Designing a nanobody against NADH-quinone oxidoreductase subunit I

A helical phenylalanine, surrounded by aromatic and aliphatic side chains from the binder, marks this site on bacterial NADH-quinone oxidoreductase subunit I. Another phenylalanine, a tyrosine and a loop proline add to a largely hydrophobic surface. The structures and binding effects described here are all computed predictions, not measurements.

Target sequence: MEKESTTKTPPKIKGEVFIKKERCKGCGFCIQFCPSKVLAFSKEFNEKGYHFPEAVNPDACIGCNLCGLYCPDFAIFSVREKKSK

Starting nanobody: QVQLVESGGGLVQAGGSLRLSCAASGLTSSIHIEGWFRQAPGKEREFVAAIARDGGTAYADSVKGRFTISRDNSKNTQYLQMNSLKPEDTAVYYCAALRRPGYYYYGGTLYWGQGTQVTVSS

Predicted starting complex, target first:
């Protein structure tokens, strides 16, 4: 199957989200404003006693960094993946 | 600095409506998100609704379809219209604003109002 890895389909915009769970104080803005619904609160608590975001649908991330822009704690951000040549 | 003042809380019967207001003053040009949280006795403060500078909105699942957040740019005031109220909506409602001065800063400051009581009786 890897022989077809040279598909003509243009690459979609893809991103990757990074989470520093111990910085999070649980405001939820990153989850609520994610346009691709990548994030949800964990059922677990961090060491500060807050639920923190997890990437429940990471393949949908487009790297827009709204999560980083809207996080008061710098607990989360995303970047766009570099395209293959 | 940003100061936030809530108004519009009160007592209402189940099924009724209230409209909360949050007036912002001070360094409001750097506000990126405005919103509402609520806290019932013995519970953690929880997200209710928010509106971003670009006009995008977000709602907690428990209030979707019943609550609407909006903004009057000329008055630096955001509103939460609360319809079809339930006893479970009883809480102190806090408005909040995320301010990030300058394009290059990370994080920011989350400012809070003093809170307004909403009580929904059955």
């Amino acid at each position: 199957m890897e022989k077809e890895s040279t598909t003509k389909t243009p690459p979609k915009i893809k991103g990757e989200v990074f989470i520093k769970k111990e910085r999070c104080k649980g405001c939820g803005f990153c989850i609520q404003f994610c346009p691709s619904k990548v994030l949800a609160f964990s059922k677990e608590f961090n060491e500060k006693g807050y639920h923190f975001p997890e990437a429940v649908n990471p393949d949908a991330c487009i790297g827009c960094n709204l999560c980083g822009l809207y996080c008061p704690d710098f607990a989360i951000f995303s970047v766009r993946e570099k395209k293959s040549k | 600095q940003v100061q936030l003042v809530e108004s519009g809380g009160g007592l209402v019967q189940a099924g009724g409506s209230l409209r909360l207001s949050c007036a912002a003053s001070g360094l409001t040009s750097s506000i990126h998100i405005e919103g509402w949280f609520r806290q019932a006795p013995g519970k953690e403060r929880e997200f209710v609704a928010a509106i971003a500078r670009d006009g995008g909105t977000a709602y907690a699942d428990s209030v979707k379809g019943r609550f609407t957040i909006s903004r009057d740019n000329s008055k630096n005031t955001q509103y939460l219209q609360m319809n079809s109220l339930k006893p479970e909506d009883t809480a102190v409602y806090y408005c909040a604003a995320l301010r990030r001065p300058g394009y290059y800063y990370y994080g920011g400051t989350l400012y809070w109002g003093q809170g307004t009581q909403v009580t929904v009786s059955s």

Numbering runs sequentially along each chain, without an antibody numbering scheme. The target presents F29, Q32, F33, L66, L69 and Y70 on helices, and C27, F45, C71, P72 and F74 on loops. The nanobody meets the site with its framework and its three binding loops, CDR1, CDR2 and CDR3. Every swap is made in the nanobody, and each design is compared with the template, the best design so far.

1. L110S, in CDR3, is expected to reduce affinity sharply. The leucine lies against the target's F29 and P72, whereas with serine the nanobody cannot be placed reliably. A short polar side chain probably leaves these nonpolar rings poorly covered. The starting sequence remains the template.

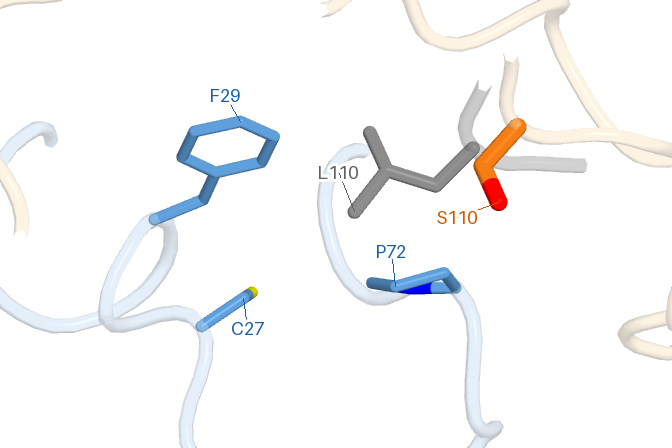
L110S laid onto the earlier pose near target C27, F29 and P72, with the old side chain gray, the new one orange and target residues blue. The close-ups each come from a single predicted structure, whose polar contacts are dashed; some don't hold up in repeat predictions, and the text doesn't count them.

2. A58M, in CDR2, also brings a large expected reduction in affinity. Alanine fits against target Q32 and F33, and methionine yields no dependable model of the complex. Both residues are nonpolar, so the likely difficulty is size: there may be room for little more than a methyl group. Alanine stays.

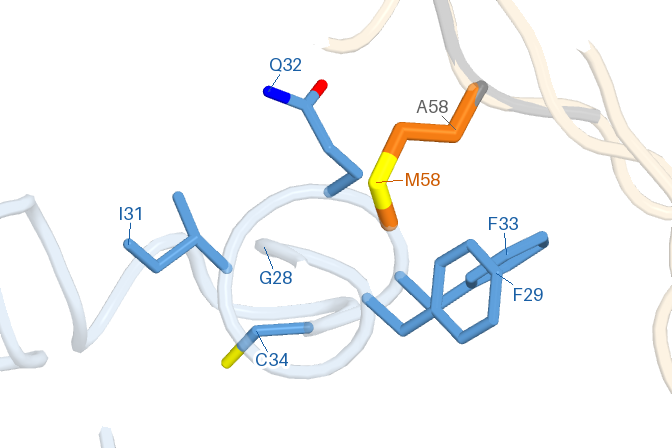
A58M laid onto the earlier pose, beside target F29, Q32 and F33.

3. T57V and A58K in CDR2, with G108L and L110E in CDR3, are expected to reduce affinity greatly. In the template, T57 grazes target F33 and G108 grazes P72. The design has no reliable pose and is dropped. Charges replacing the nonpolar contacts at 58 and 110 are plausible causes, although no swap is tested alone.

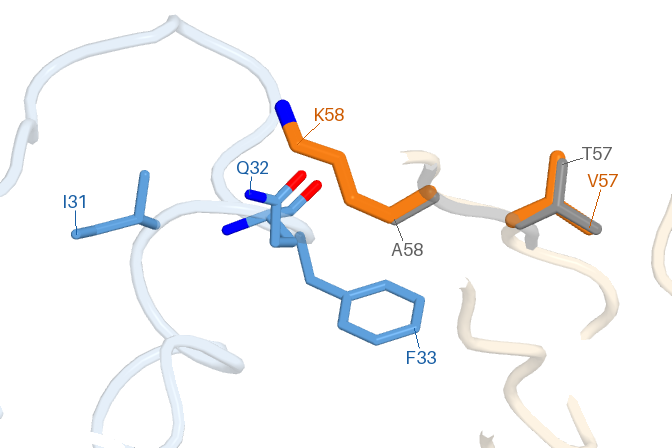
A58K and T57V laid onto the earlier pose, near target I31, Q32 and F33.

4. With H32A in CDR1 and L98Y, R100N and G108V in CDR3, affinity is expected to fall steeply. Originally H32 brushes target Y70, L98 nestles among F29, Y70 and P72, R100 rests on L69, and G108 skims P72. No trustworthy pose survives. Tyrosine may crowd the space that leucine fills, but the other swaps could contribute, and none is kept.

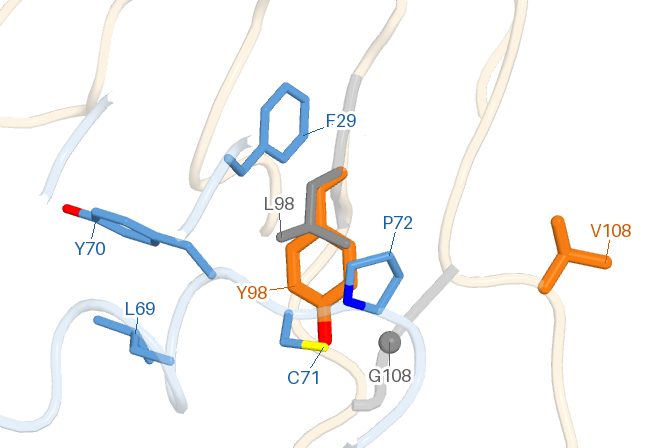
L98Y and G108V laid onto the earlier pose, among target F29, L69, Y70 and P72.

5. G107R, in CDR3, is expected to reduce affinity by a wide margin. Glycine lies lightly against target C71 and P72, while arginine leaves the binding geometry uncertain. A long, charged side chain may be hard to accommodate so close to this target loop. The template is unchanged.

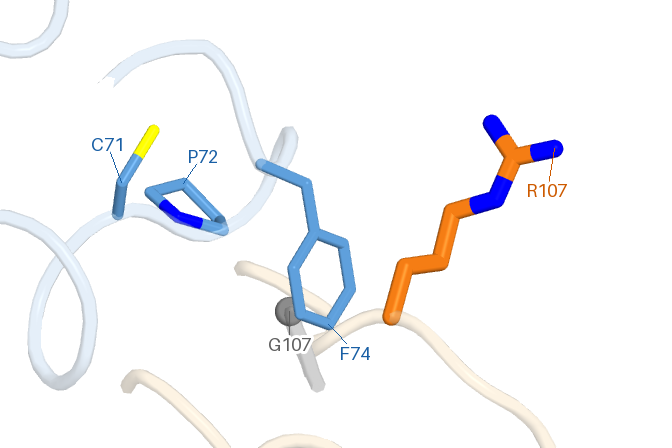
G107R beside target C71, P72 and F74.

6. G56R, in CDR2, is expected to enhance affinity. Glycine only skims target F33, but arginine lies along F33 and L66 and forms a hydrogen bond with Y70. Its hydrocarbon stem and polar tip appear well suited to a patch that offers both nonpolar surface and a tyrosine hydroxyl. This design becomes the template.

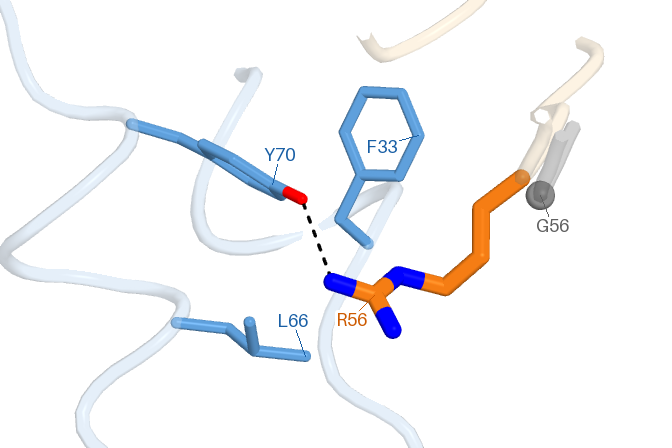
G56R with target F33, L66 and Y70.

7. P101Y, in CDR3, leaves expected affinity about the same. Neither proline nor tyrosine holds a steady contact with the target, although nanobody Y106 gains one with target G68. An aromatic ring presumably adds little when it has no partner, and proline is retained.

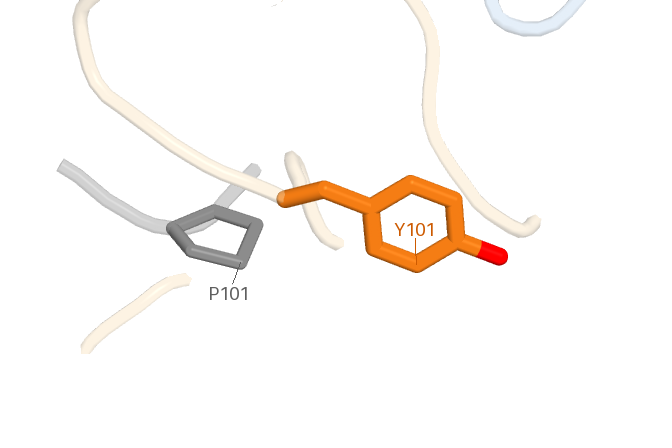
P101Y, with no target residue close enough to be drawn.

8. A large reduction in affinity is expected from A52L in CDR2 combined with G107Y, G108F and L110D in CDR3. In the template, A52 meets target F33, the glycines skirt the loop around P72, and L110 covers F29 and P72. The design cannot be positioned with confidence and is discarded. Added bulk beside the loop, or a carboxylate against nonpolar rings, could be responsible.

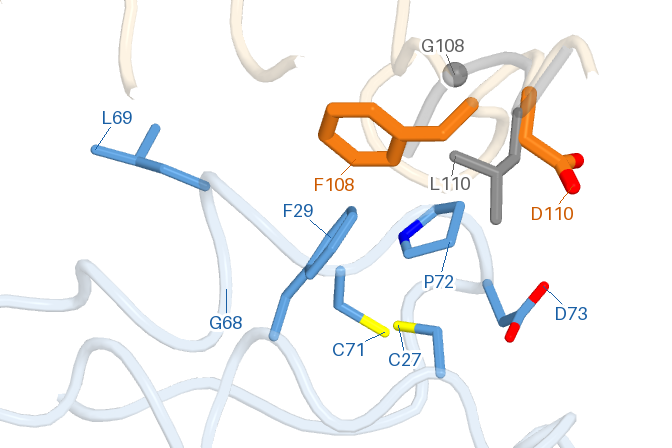
G108F and L110D laid onto the earlier pose, near target F29, L69, C71 and P72.

9. A52L alone is expected to leave affinity essentially unchanged. Leucine keeps alanine's contact with target F33 and reaches Y70, but nanobody I33 loses F33 and R56 loses L66. The gain and losses may cancel, and the swap is not adopted. The result also suggests that the trouble in design 8 involves its CDR3 swaps.

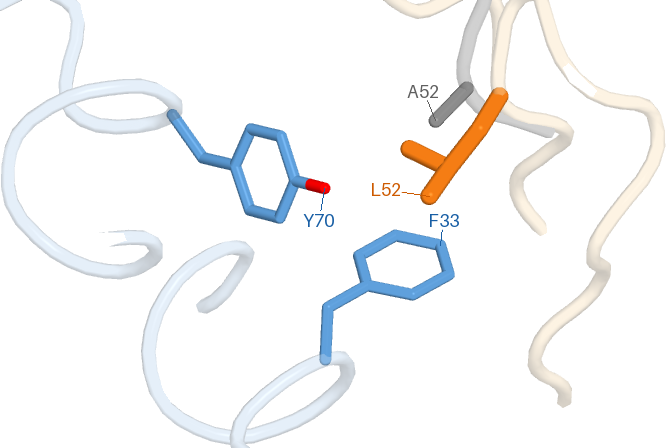
A52L against target F33 and Y70.

10. H32L, in CDR1, is expected to enhance affinity. Histidine has no steady target contact in this template, and leucine makes only a glancing one with L69. A nonpolar side chain may suit that neighbor better, but so light a contact does not fully explain the gain. The new template carries L32 and R56.

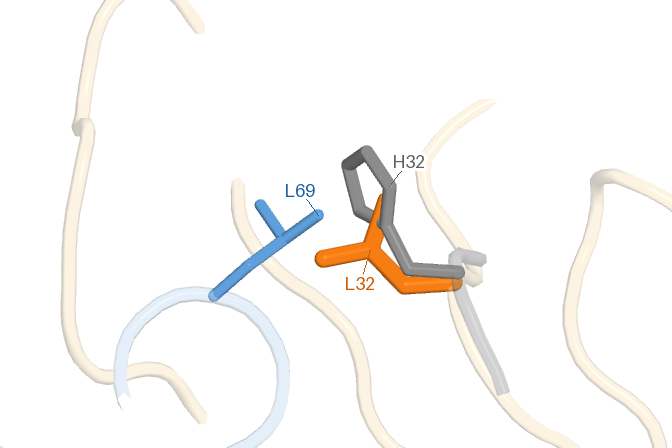
H32L near target L69.

11. Together, I33L in CDR1, A52T and D54G in CDR2, and L110M in CDR3 make little difference to expected affinity. Residue 33 keeps target F29 and Y70 but loses F33. Threonine touches F33 and Y70, as alanine does in this template, and glycine gives up aspartate's faint contact with Y70. Methionine covers P72 as well as F29. These mostly conservative swaps seem to redistribute contacts without net benefit, so the template stands.

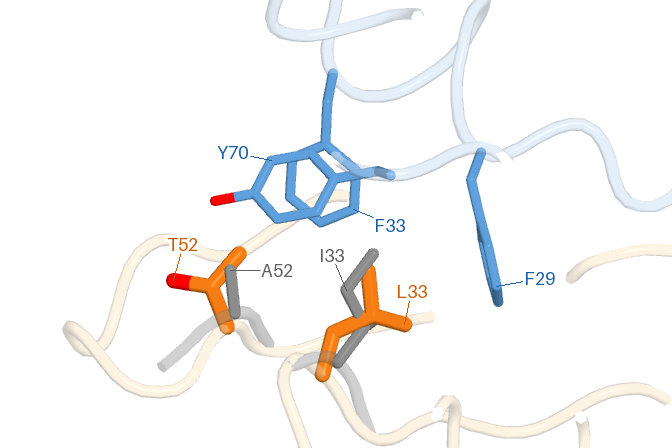
I33L and A52T beside target F29, F33 and Y70.

12. I33F in CDR1, Y59F in CDR2, and L98G and G108R in CDR3 are expected to reduce affinity severely. Beforehand, I33 sits among target F29, F33 and Y70, Y59 brushes Q32, L98 contacts Y70 and P72, and G108 forms a backbone-to-backbone hydrogen bond with P72. The design has no credible pose and is set aside. Enlarging one central side chain while removing another may spoil the fit, though the swaps cannot be judged separately.

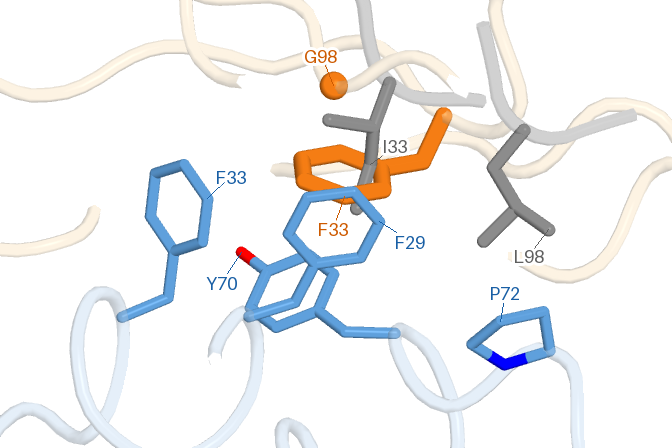
I33F and L98G among target F29, F33, Y70 and P72.

13. G107V, in CDR3, has no appreciable expected effect on affinity. Glycine grazes the target loop from C71 to F74, while valine settles onto P72 and F74. Elsewhere, nanobody L32 engages L69 and R56 regains its hydrogen bond to Y70, but Y106 loses F74. This position evidently tolerates a compact nonpolar residue better than the arginine of design 5. Glycine is kept.

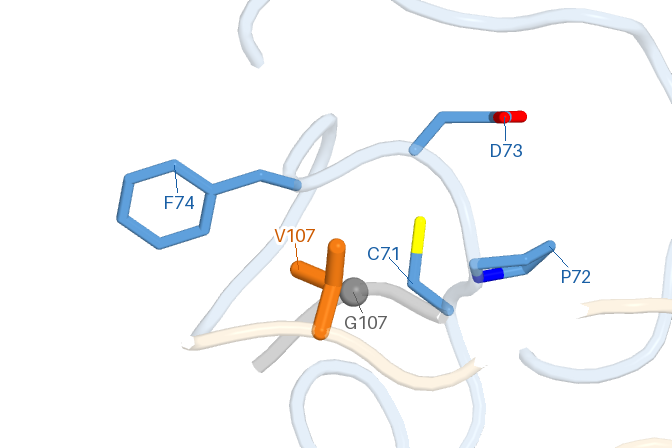
G107V along target C71, P72, D73 and F74.

14. A52T and R53S in CDR2, with G108S and T109K in CDR3, are expected to enhance affinity. Threonine retains target F33 but not Y70, and residue 53 has no steady contact before or after. S108 hydrogen-bonds to the backbone of L69, replacing glycine's bond to P72, and K109 newly brushes P72. Nanobody L32 now rests on L69 and Y70, while R56 bonds to Y70 and releases F33. A better fit around L69 and Y70 may explain the gain, but no single swap can be credited. All four enter the template.

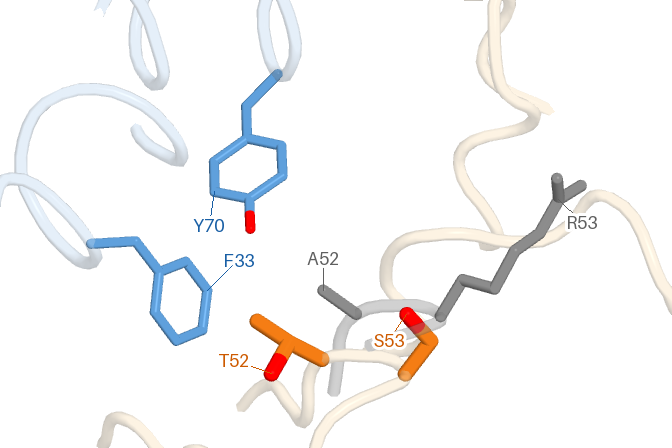
A52T and R53S, shown with target F33 and Y70.

15. Expected affinity holds roughly level with Y59S, in CDR2. Tyrosine and serine alike make only marginal contact with target Q32, which suggests that the ring contributes little to the interface. The swap is not carried forward.

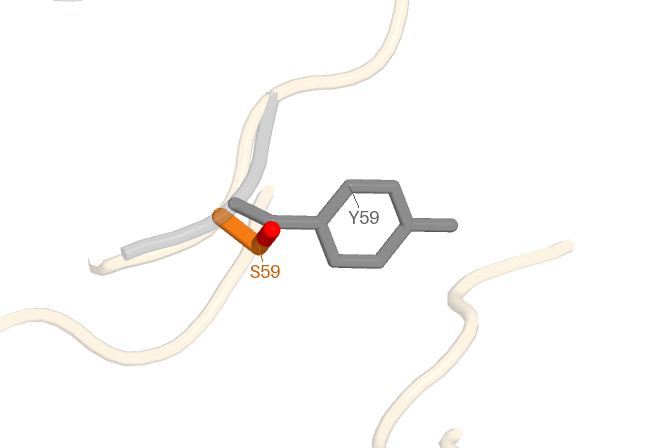
Y59S, with no target residue near enough to be drawn.

16. T52G, in CDR2, is expected to reduce affinity. Threonine presses against target F33, whereas glycine hardly reaches it. Nanobody R56 regains contact with that ring, apparently without making up the loss. Removing the side chain probably leaves a gap and may loosen the loop, so threonine stays.

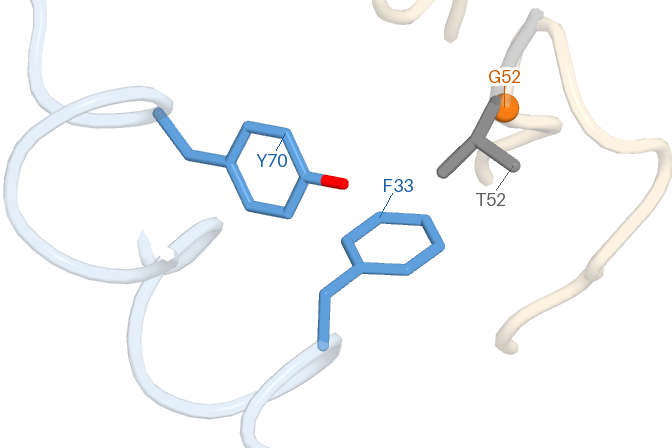
T52G next to target F33 and Y70.

17. I51D and T57F in CDR2, with L98V and S108W in CDR3, give a large expected reduction in affinity. I51 and T57 lie at the margin of target F33, L98 contacts F29, Y70 and P72, and S108 bonds to the L69 backbone. No reliable pose emerges, and the template is retained. Tryptophan may be too bulky, valine too short, or aspartate disruptive at a position that usually faces the nanobody's core.

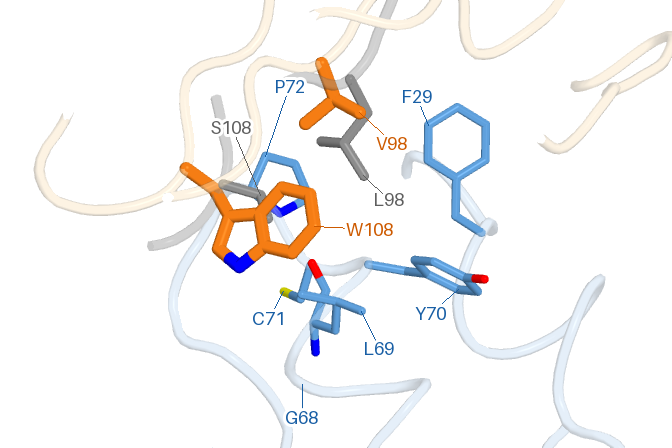
S108W and L98V laid onto the earlier pose, near target F29, L69, Y70 and P72.

18. T52V and Y59F in CDR2, with L98D and S108R in CDR3, are expected to reduce affinity. Valine adds target Y70 to the contact with F33, and residue 59 still just brushes Q32. Arginine keeps the hydrogen bond to the L69 backbone, adds one to that of C71, and lies against P72. However, D98 retains only P72, losing F29 and Y70, and nanobody Y106 loses F74. The lost nonpolar contacts probably outweigh the additions, and the design is dropped.

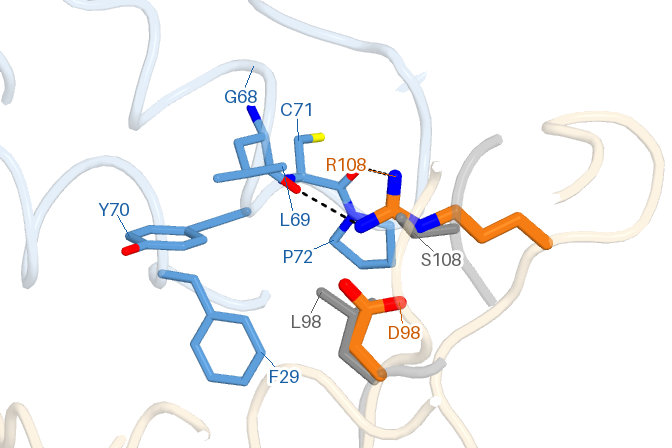
S108R and L98D with the old binder laid onto the new pose, near target F29, L69, Y70, C71 and P72.

19. L110M, in CDR3, is expected to leave affinity much as it is. Methionine preserves leucine's contacts with target F29 and P72 and extends to C27, while framework E44 loses its contact with target F45. Unlike the serine of design 1, it supplies a sizable nonpolar surface, which seems to be what this position needs. Leucine remains.

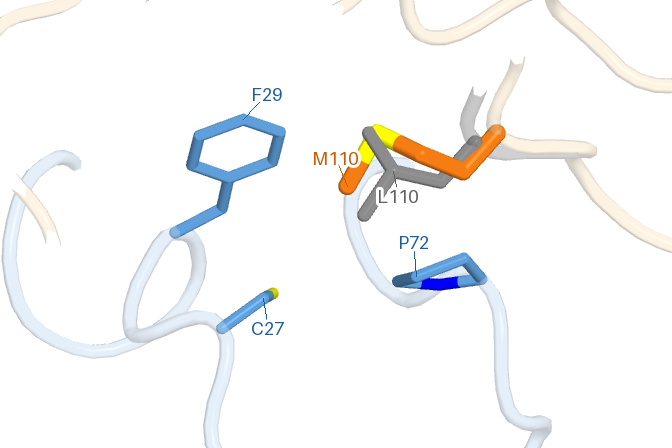
L110M against target C27, F29 and P72.

The best design overall is design 14, which carries H32L, A52T, R53S, G56R, G108S and T109K. Its interface is modelled with confidence, and its expected affinity is greatly enhanced over the start.

Final nanobody: QVQLVESGGGLVQAGGSLRLSCAASGLTSSILIEGWFRQAPGKEREFVAAITSDGRTAYADSVKGRFTISRDNSKNTQYLQMNSLKPEDTAVYYCAALRRPGYYYYGSKLYWGQGTQVTVSS

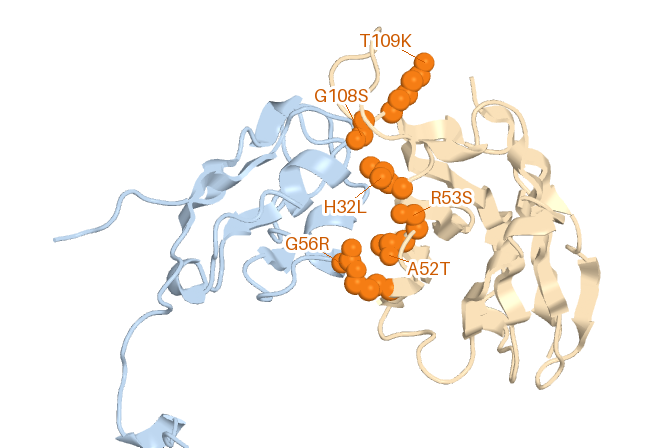
The final complex, with the target pale blue, the nanobody pale orange and side chains that differ from the start as orange spheres.

For this target, the predictions favor a close nonpolar fit around F29, F33, Y70 and P72. The nanobody's I33, L98 and L110 supply it together with framework F37 and F47, and methionine is an acceptable alternative at 110. Against target F33, the favored arrangement has alanines at 50 and 58 and a modest side chain such as threonine at 52. At the edges, leucine at 32 covers target L69 and Y70, arginine at 56 hydrogen-bonds to Y70, and Y106 rests on F74. Serine at 108 bonds to the L69 backbone, although its benefit is predicted only as part of a group of swaps.

The same predictions argue against serine at 110, methionine at 58, arginine at 107 and glycine at 52. With less certainty, because these swaps come only in combinations, they discourage charges at 58, 98 and 110, other replacements for L98, and aromatic bulk at 108. Extra contacts are not enough in themselves: the favored designs build outward while leaving the hydrophobic center intact.